Student: Which surface of the target, an FCB group transcriptional repressor, does this nanobody cover?

Target sequence: MTNQEAYSLLRQSGLRMTGLKREIVDLFLGGACGLSVKGVMANLLSTPAVSTVYRALNSLNKNGFLRYSVGPEGVVQYRCTSKYFPEHGHFCCTKCGGTIPVTRKLPRAFLDLLEQEYGVRVNSADFLLEGKCDKCRNL

Starting nanobody: QVQLQESGGGLVQAGGSLRLSCAASGSIGSIYNGGWYRQAPGKQREFVAISIDDDTQYAGSVKGRFTISRDNAKNTVYLQMNSLEPEDTAVYYCNVPVGEDQYWGQGTQVTVSA

The predicted pose of the binder on its target:
């Protein structure tokens, strides 16, 4: 999904698109992976007050662009929802920050093995690969 | 510097209720989110509830019995605990982001007798 398509969908859903919200949307569509407020602020070009970032993230969550999860240390992390970032994996380069969408799904046979091994049912699987991209792997 | 002080704990019989408070003081702005965690003896700290803006999440074991709320004018986070069970016995900690950092209170003991 292009950034312009995402902006259009968000406006149609009633979101008021501010400059900050556009920066955040661009960050997550670019492949940002599970960011806290601190992580989001570290990646912004603007320098907004922290309270403004909290409000923007919560607005994007209520509008359905982001979802959040809570870790054991109390840190809230945000991720793009599958509506805007398709339900499959992506690769994040740990050196340059570049991202590549991975359109392949985990094989059913592998998921069947995990279900058997752990006695669970897998209803969906998303994944993140981290490493060095072709530009960074020989440096 | 920021300090969080929990209060409202104590001893209560099963089926009873308690209301916990977490007041933030010091060099703070407005609190925007707040959460509650608990740690029973010999166990790791576990998530109980969080309030983010006007949204809330609860651990499955407390959903329907506990209610988190905030009073942003007082920089205070609350946890109303109803239908308490002995398994709810723990030290309860609040967790509040101030600025870019997370802060923890020192905890308040909740003991639920059978």
């Amino acid at each position: 999904m292009t950034n312009q398509e995402a902006y259009s969908l968000l406006r149609q859903s009633g979101l008021r698109m501010t400059g900050l919200k556009r920066e955040i949307v661009d960050l997550f569509l670019g492949g940002a992976c599970g960011l806290s407020v601190k992580g989001v602020m570290a990646n912004l070009l603007s320098t907004p007050a922290v309270s403004t970032v909290y409000r923007a993230l919560n607005s994007l969550n209520k509008n359905g662009f982001l979802r959040y999860s809570v870790g054991p240390e109390g840190v809230v992390q945000y991720r793009c929802t599958s509506k805007y970032f398709p339900e499959h994996g992506h690769f994040c380069c740990t050196k340059c920050g570049g991202t590549i969408p991975v359109t392949r799904k985990l094989p059913r046979a592998f998921l069947d093995l995990l279900e058997q091994e752990y006695g669970v049912r897998v209803n969906s699987a998303d994944f993140l690969l981290e490493g060095k991209c072709d530009k960074c792997r020989n440096l | 510097q920021v300090q969080l002080q929990e209060s409202g704990g104590g001893l209560v019989q099963a089926g009873g209720s308690l209301r916990l408070s977490c007041a933030a003081s010091g060099s703070i702005g407005s609190i925007y989110n707040g959460g509650w965690y608990r740690q029973a003896p010999g166990k790791q700290r576990e998530f109980v509830a969080i309030s983010i803006d006007d949204d809330t999440q609860y651990a499955g074991s407390v959903k329907g019995r506990f209610t988190i709320s905030r009073d942003n004018a007082k920089n205070t986070v609350y946890l109303q605990m109803n239908s308490l069970e002995p398994e709810d016995t723990a030290v309860y900690y609040c967790n509040v982001p101030v600025g870019e950092d997370q802060y923890w209170g020192q905890g308040t003991q909740v003991t639920v007798s059978a």

Tutor: It covers a helical face bearing the target's Tyr54, Arg55, Asn58 and Lys62, and neighbouring strands from Tyr68 to Val76. Numbering is sequential along each chain, with no antibody scheme. All structures and effects here come from computational prediction, not measurement.

Student: The starting design is our first reference. What does T56F+Q57F do?

Tutor: It brings a large predicted loss. In the binder's CDR2, Gln57 rests against the target's Tyr68, which Thr56 only grazes. Two phenylalanines may crowd that spot, but the variant cannot be placed reliably.

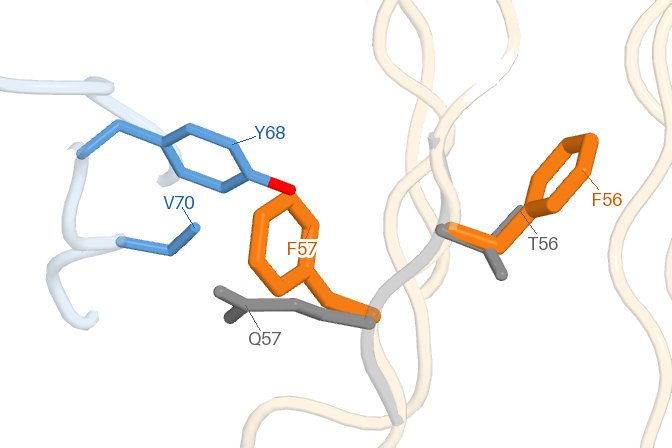
T56F+Q57F is overlaid on the earlier pose near Tyr68 and Val70, with old side chains gray, new ones orange and target residues blue. Throughout, dashed lines are the polar contacts of just the one model drawn; some don't hold up in repeat predictions, and the text doesn't count them.

Student: And D53T+Q57W?

Tutor: That underperforms badly in silico. The binder's Asp53 and Gln57 meet the target's Asn58 and Tyr68, respectively. Their replacements yield no dependable pose, and either could be responsible.

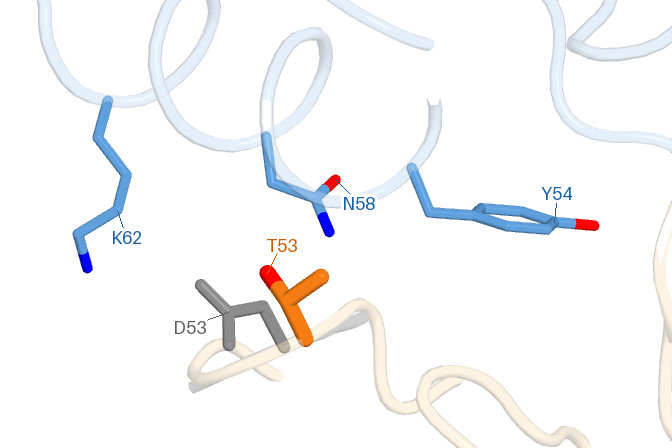
D53T is overlaid on the earlier pose beside target Tyr54, Asn58 and Lys62.

Student: What about D55W alone?

Tutor: Predicted binding is much weaker. The binder's Asp55 hydrogen-bonds to the target's Tyr68. The new geometry is uncertain, but a bulky indole probably cannot stand in for that small acceptor.

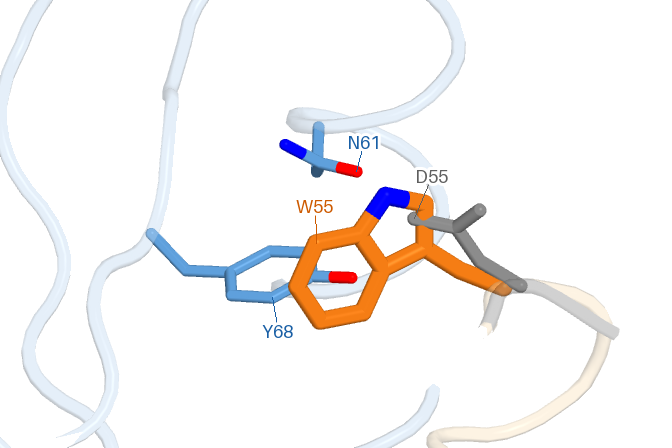
D55W is overlaid on the earlier pose near target Asn61 and Tyr68.

Student: How does D54V+P97G+D101V fare?

Tutor: The predicted effect is negative, with no trustworthy pose. The binder gives up the Asp54 charge that pairs with target Lys62, and the Pro97 ring that touches target Tyr54. Either could matter, while its Asp101 has no steady contact to lose.

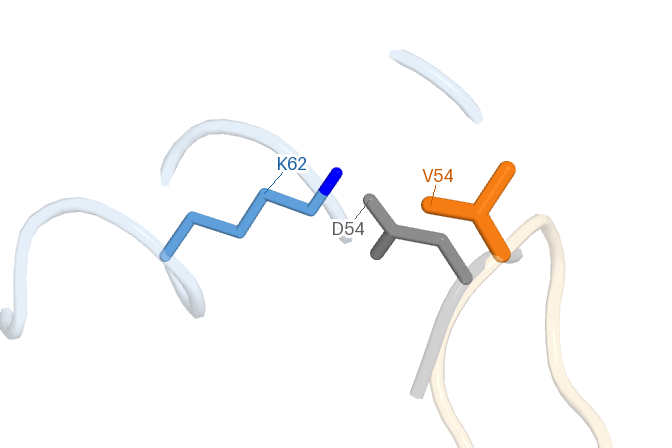
D54V is shown with target Lys62.

Student: What happens with N33Q+P97F?

Tutor: It outperforms the start in silico and becomes the reference. In CDR1, the longer Gln33 keeps contact with target Tyr54 and adds a hydrogen bond to the target's Gly74 backbone. In CDR3, Phe97 trades proline's Tyr54 contact for target Gly74 and Val75. The binder's Ile52 now meets Tyr54, and its Gln102 bonds to the target's Glu73 backbone. Closer engagement of the strands may explain the gain, though neither change is isolated.

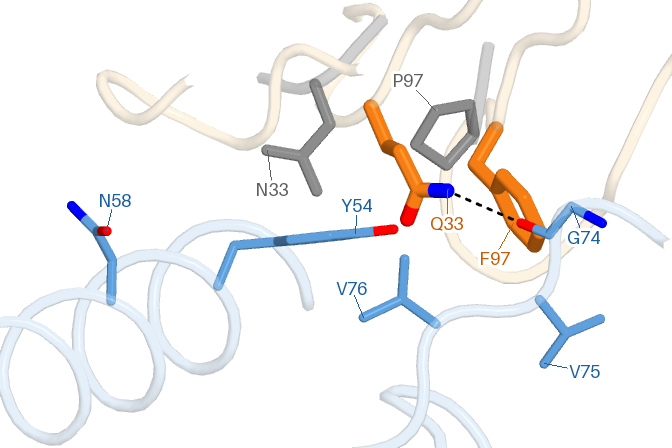
N33Q+P97F is shown with target Tyr54, Gly74 and Val75.

Student: What does D55W+T56W do on that background?

Tutor: The predicted loss is large. Again the binder sacrifices Asp55, its hydrogen-bond partner for target Tyr68, and where the tryptophans would sit is unresolved.

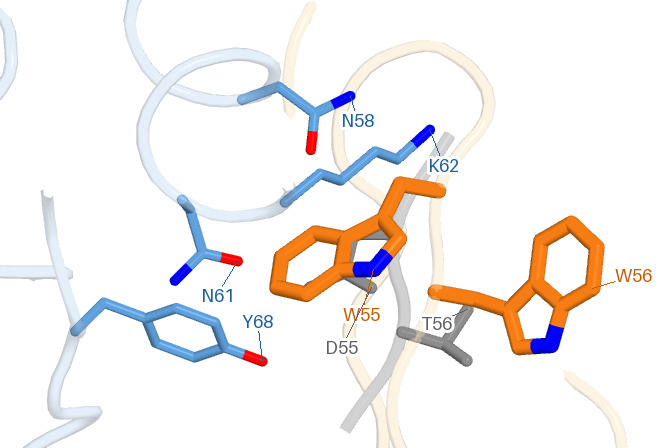
D55W+T56W appears beside target Asn58, Lys62 and Tyr68.

Student: And Y32R+D53H?

Tutor: It underperforms the reference in silico. The binder's Arg32 retains tyrosine's contacts with target Ser51 and Tyr54, but brings positive charge near target Arg55. Its His53 hydrogen-bonds to target Tyr78 instead of Asn58, and its Ile52 leaves Tyr54. Charge repulsion is one plausible cause.

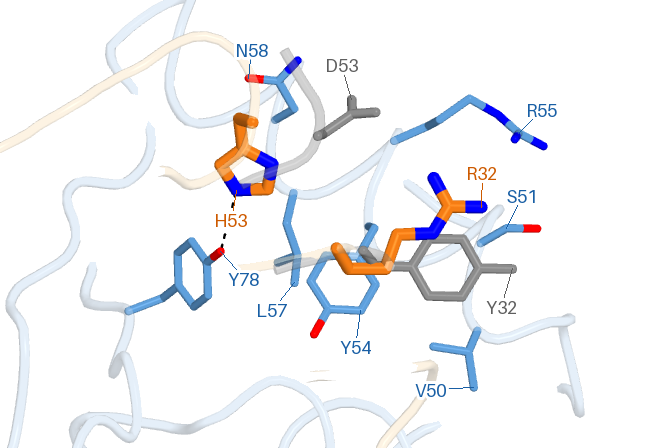
Y32R+D53H is shown with target Ser51, Tyr54, Arg55, Asn58 and Tyr78.

Student: How does the round with D53L go?

Tutor: Predicted binding is stronger, so Leu53 joins the reference. It forgoes aspartate's hydrogen bond to target Asn58, but still lies against Arg55 and Asn58 and adds Tyr54. The binder's Asp55 also settles against target Tyr68, while its Phe97 slips off target Val75. Nonpolar contact with this helix seems worth more than the lost bond.

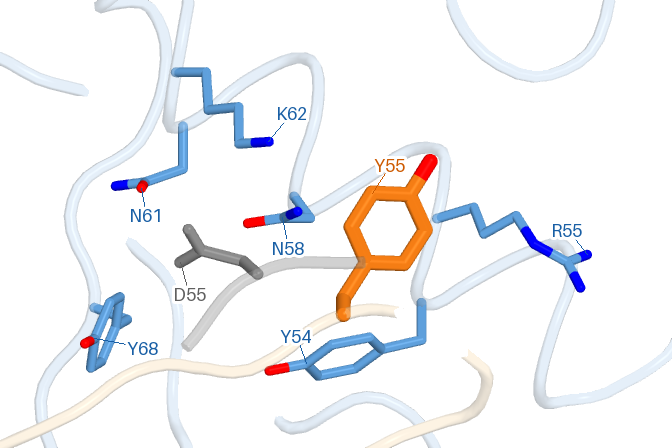
D55Y is shown with target Asn58, Lys62 and Tyr68.

Student: Stepping back to the reference just before Leu53, how does the intervening round, D55Y+E100D, fare?

Tutor: Its predicted effect is strongly negative, so neither change is kept. It removes the binder's Asp55, bonded to target Tyr68, and shortens its Glu100, which lies along target Lys38 and Met41. No reliable pose emerges, as with the other aromatic replacements of Asp55. D53L follows it, on the same N33Q+P97F background.

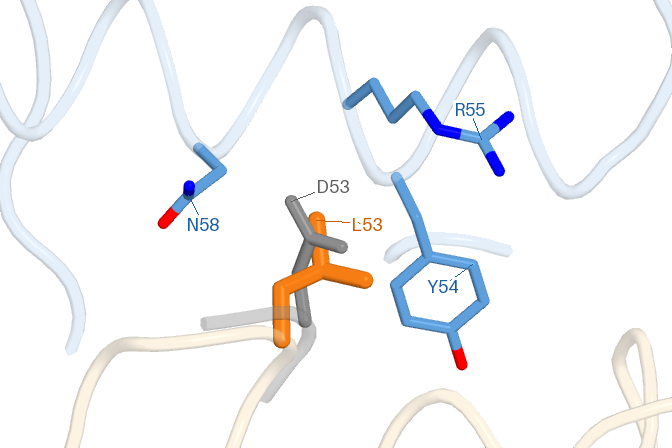
D53L is shown against target Tyr54, Arg55 and Asn58.

Student: With Leu53 in the reference, what does L53Y+D54H+D55E do?

Tutor: It gives a predicted loss. The binder's Tyr53 keeps leucine's neighbours and hydrogen-bonds to target Arg55. However, its His54 lacks aspartate's hydrogen bond to target Asn58 and salt bridge to Lys62. Its Glu55 pairs with Lys62, as Asp55 does in the reference, but abandons target Tyr68. Those losses may outweigh the new bond.

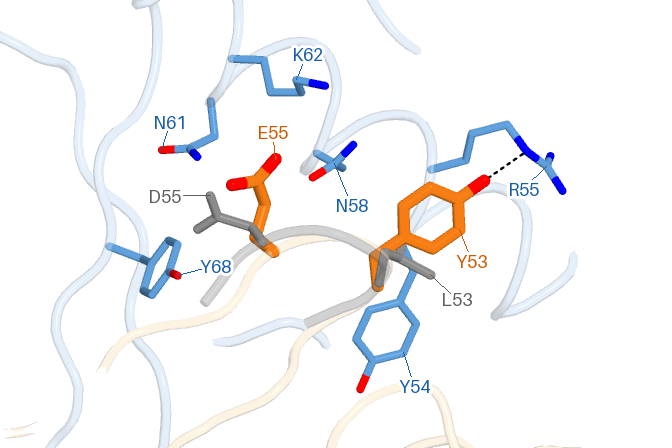
L53Y+D55E appears with target Arg55, Asn58, Lys62 and Tyr68.

Student: What about D55Q+Q102I?

Tutor: Predicted binding is weaker. The binder's neutral Gln55 touches target Lys62 without a salt bridge and loses Tyr68. Its Ile102 meets target Gly74, but has no side-chain amide to bond with the Glu73 backbone. Both changes remove polar links, so either may contribute.

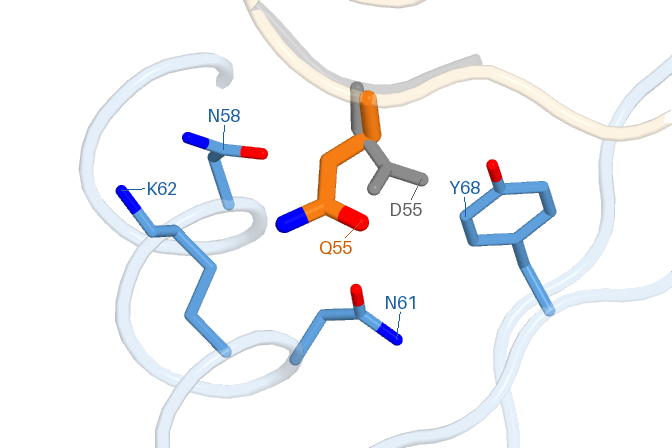
D55Q is shown near target Lys62 and Tyr68.

Student: And D55E+G99M?

Tutor: This pair underperforms in silico. The binder's Met99, like glycine, only brushes target Val50 and Tyr54. Its Glu55 preserves the salt bridge to target Lys62 but loses Tyr68, suggesting that aspartate's length matters beyond its charge.

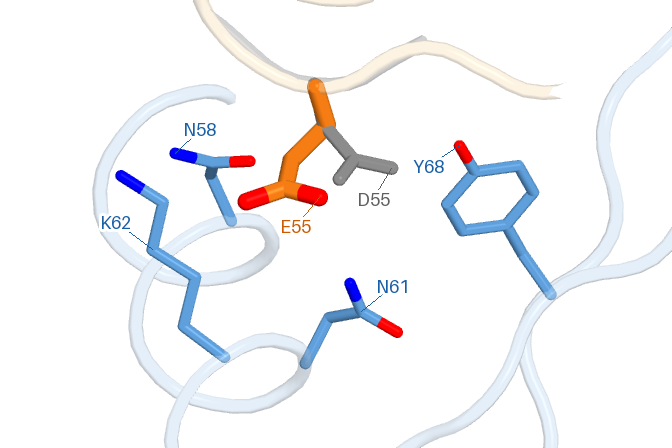
D55E is shown near target Lys62 and Tyr68.

Student: What does G99E do alone?

Tutor: The prediction is essentially unchanged, and the reference stays. The binder's Glu99 remains at the fringe of target Val50 and Tyr54, apparently adding little.

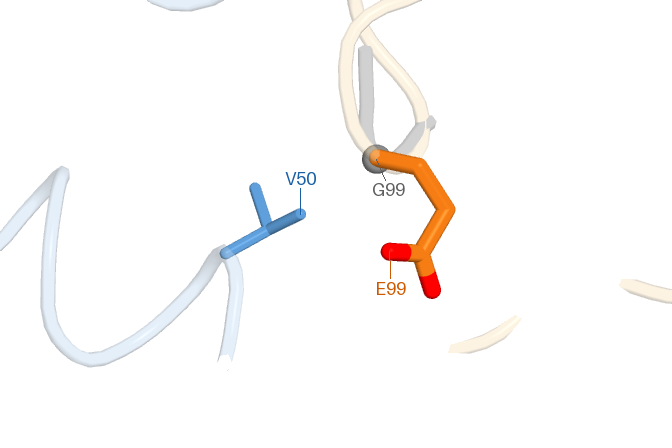
G99E appears beside target Val50.

Student: How about I50M+G99N?

Tutor: The predicted effect is negative. The binder's Met50 extends from target Val70 to Tyr68 and Val76, and its Asn99 makes a backbone hydrogen bond with target Tyr54. Its Tyr37 gains a bond to the target's Gly71 backbone, and its Phe97 regains Val75. Yet binder Tyr37, Ile52 and Glu100 lose target Val70, Val76 and Met41, respectively. These mixed contacts don't clearly explain the result.

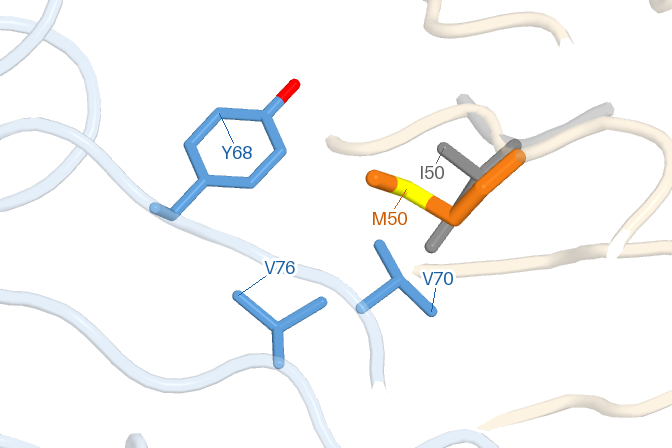
I50M is shown with target Tyr68, Val70 and Val76.

Student: What comes of Y32L+E100L+Q102N?

Tutor: A predicted gain makes it the reference. The binder's Leu32 keeps target Ser51 and Tyr54 and adds Val50. Its Leu100 keeps target Lys38 and Met41 and adds Val37 and Val50. Its Asn102 preserves the bond to the target's Glu73 backbone, and its Phe97 recovers target Val75. Covering nonpolar surface probably helps, though no single change can take the credit.

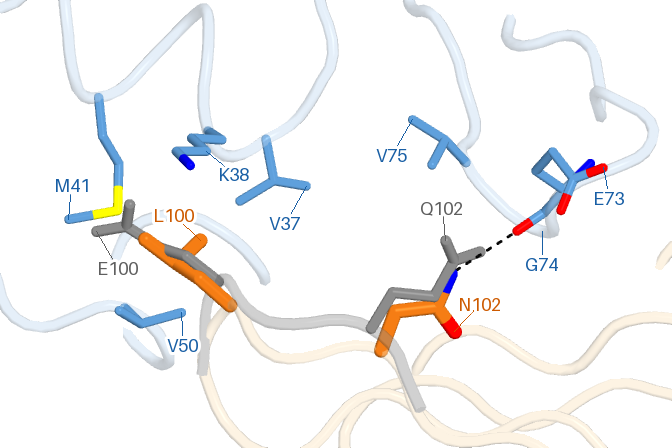
E100L+Q102N is shown with target Val37, Lys38, Met41, Val50 and Glu73.

Student: Which design is best overall?

Tutor: The one carrying Y32L+N33Q+D53L+P97F+E100L+Q102N. It far outperforms the start in silico, and its predicted interface is moderately confident.

Final nanobody: QVQLQESGGGLVQAGGSLRLSCAASGSIGSILQGGWYRQAPGKQREFVAISILDDTQYAGSVKGRFTISRDNAKNTVYLQMNSLEPEDTAVYYCNVFVGLDNYWGQGTQVTVSA

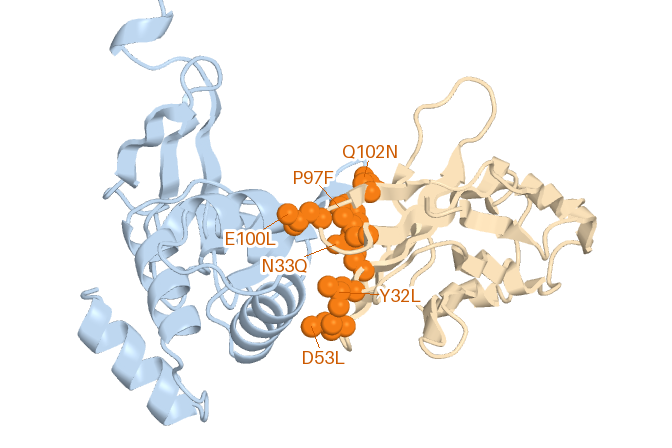
The whole final complex shows the target in pale blue, the binder in pale orange and side chains differing from the start as orange spheres.

Student: So what does this target want from a binder?

Tutor: The predictions favor leucines at binder positions 32, 53 and 100, covering the target's helices around Val37, Val50 and Tyr54, with only Leu53 tested alone. By the strands, they favor binder Phe97 against target Gly74 and Val75, and amides at binder positions 33 and 102 bonding to the backbone of target Gly74 and Glu73. The binder's Tyr37, Phe47 and Ile50 supply hydrophobic cover for target Val70, as its Ile52 does for target Tyr54, Tyr68 and Val76.

They also favor keeping the binder's Asp54 for target Asn58, and its Gln57 and especially Asp55 for target Tyr68. Every variant replacing Asp55 does worse in silico. Avoid aromatics at binder positions 55 to 57 and positive charge near target Arg55, bearing in mind that most of that evidence comes from combined changes.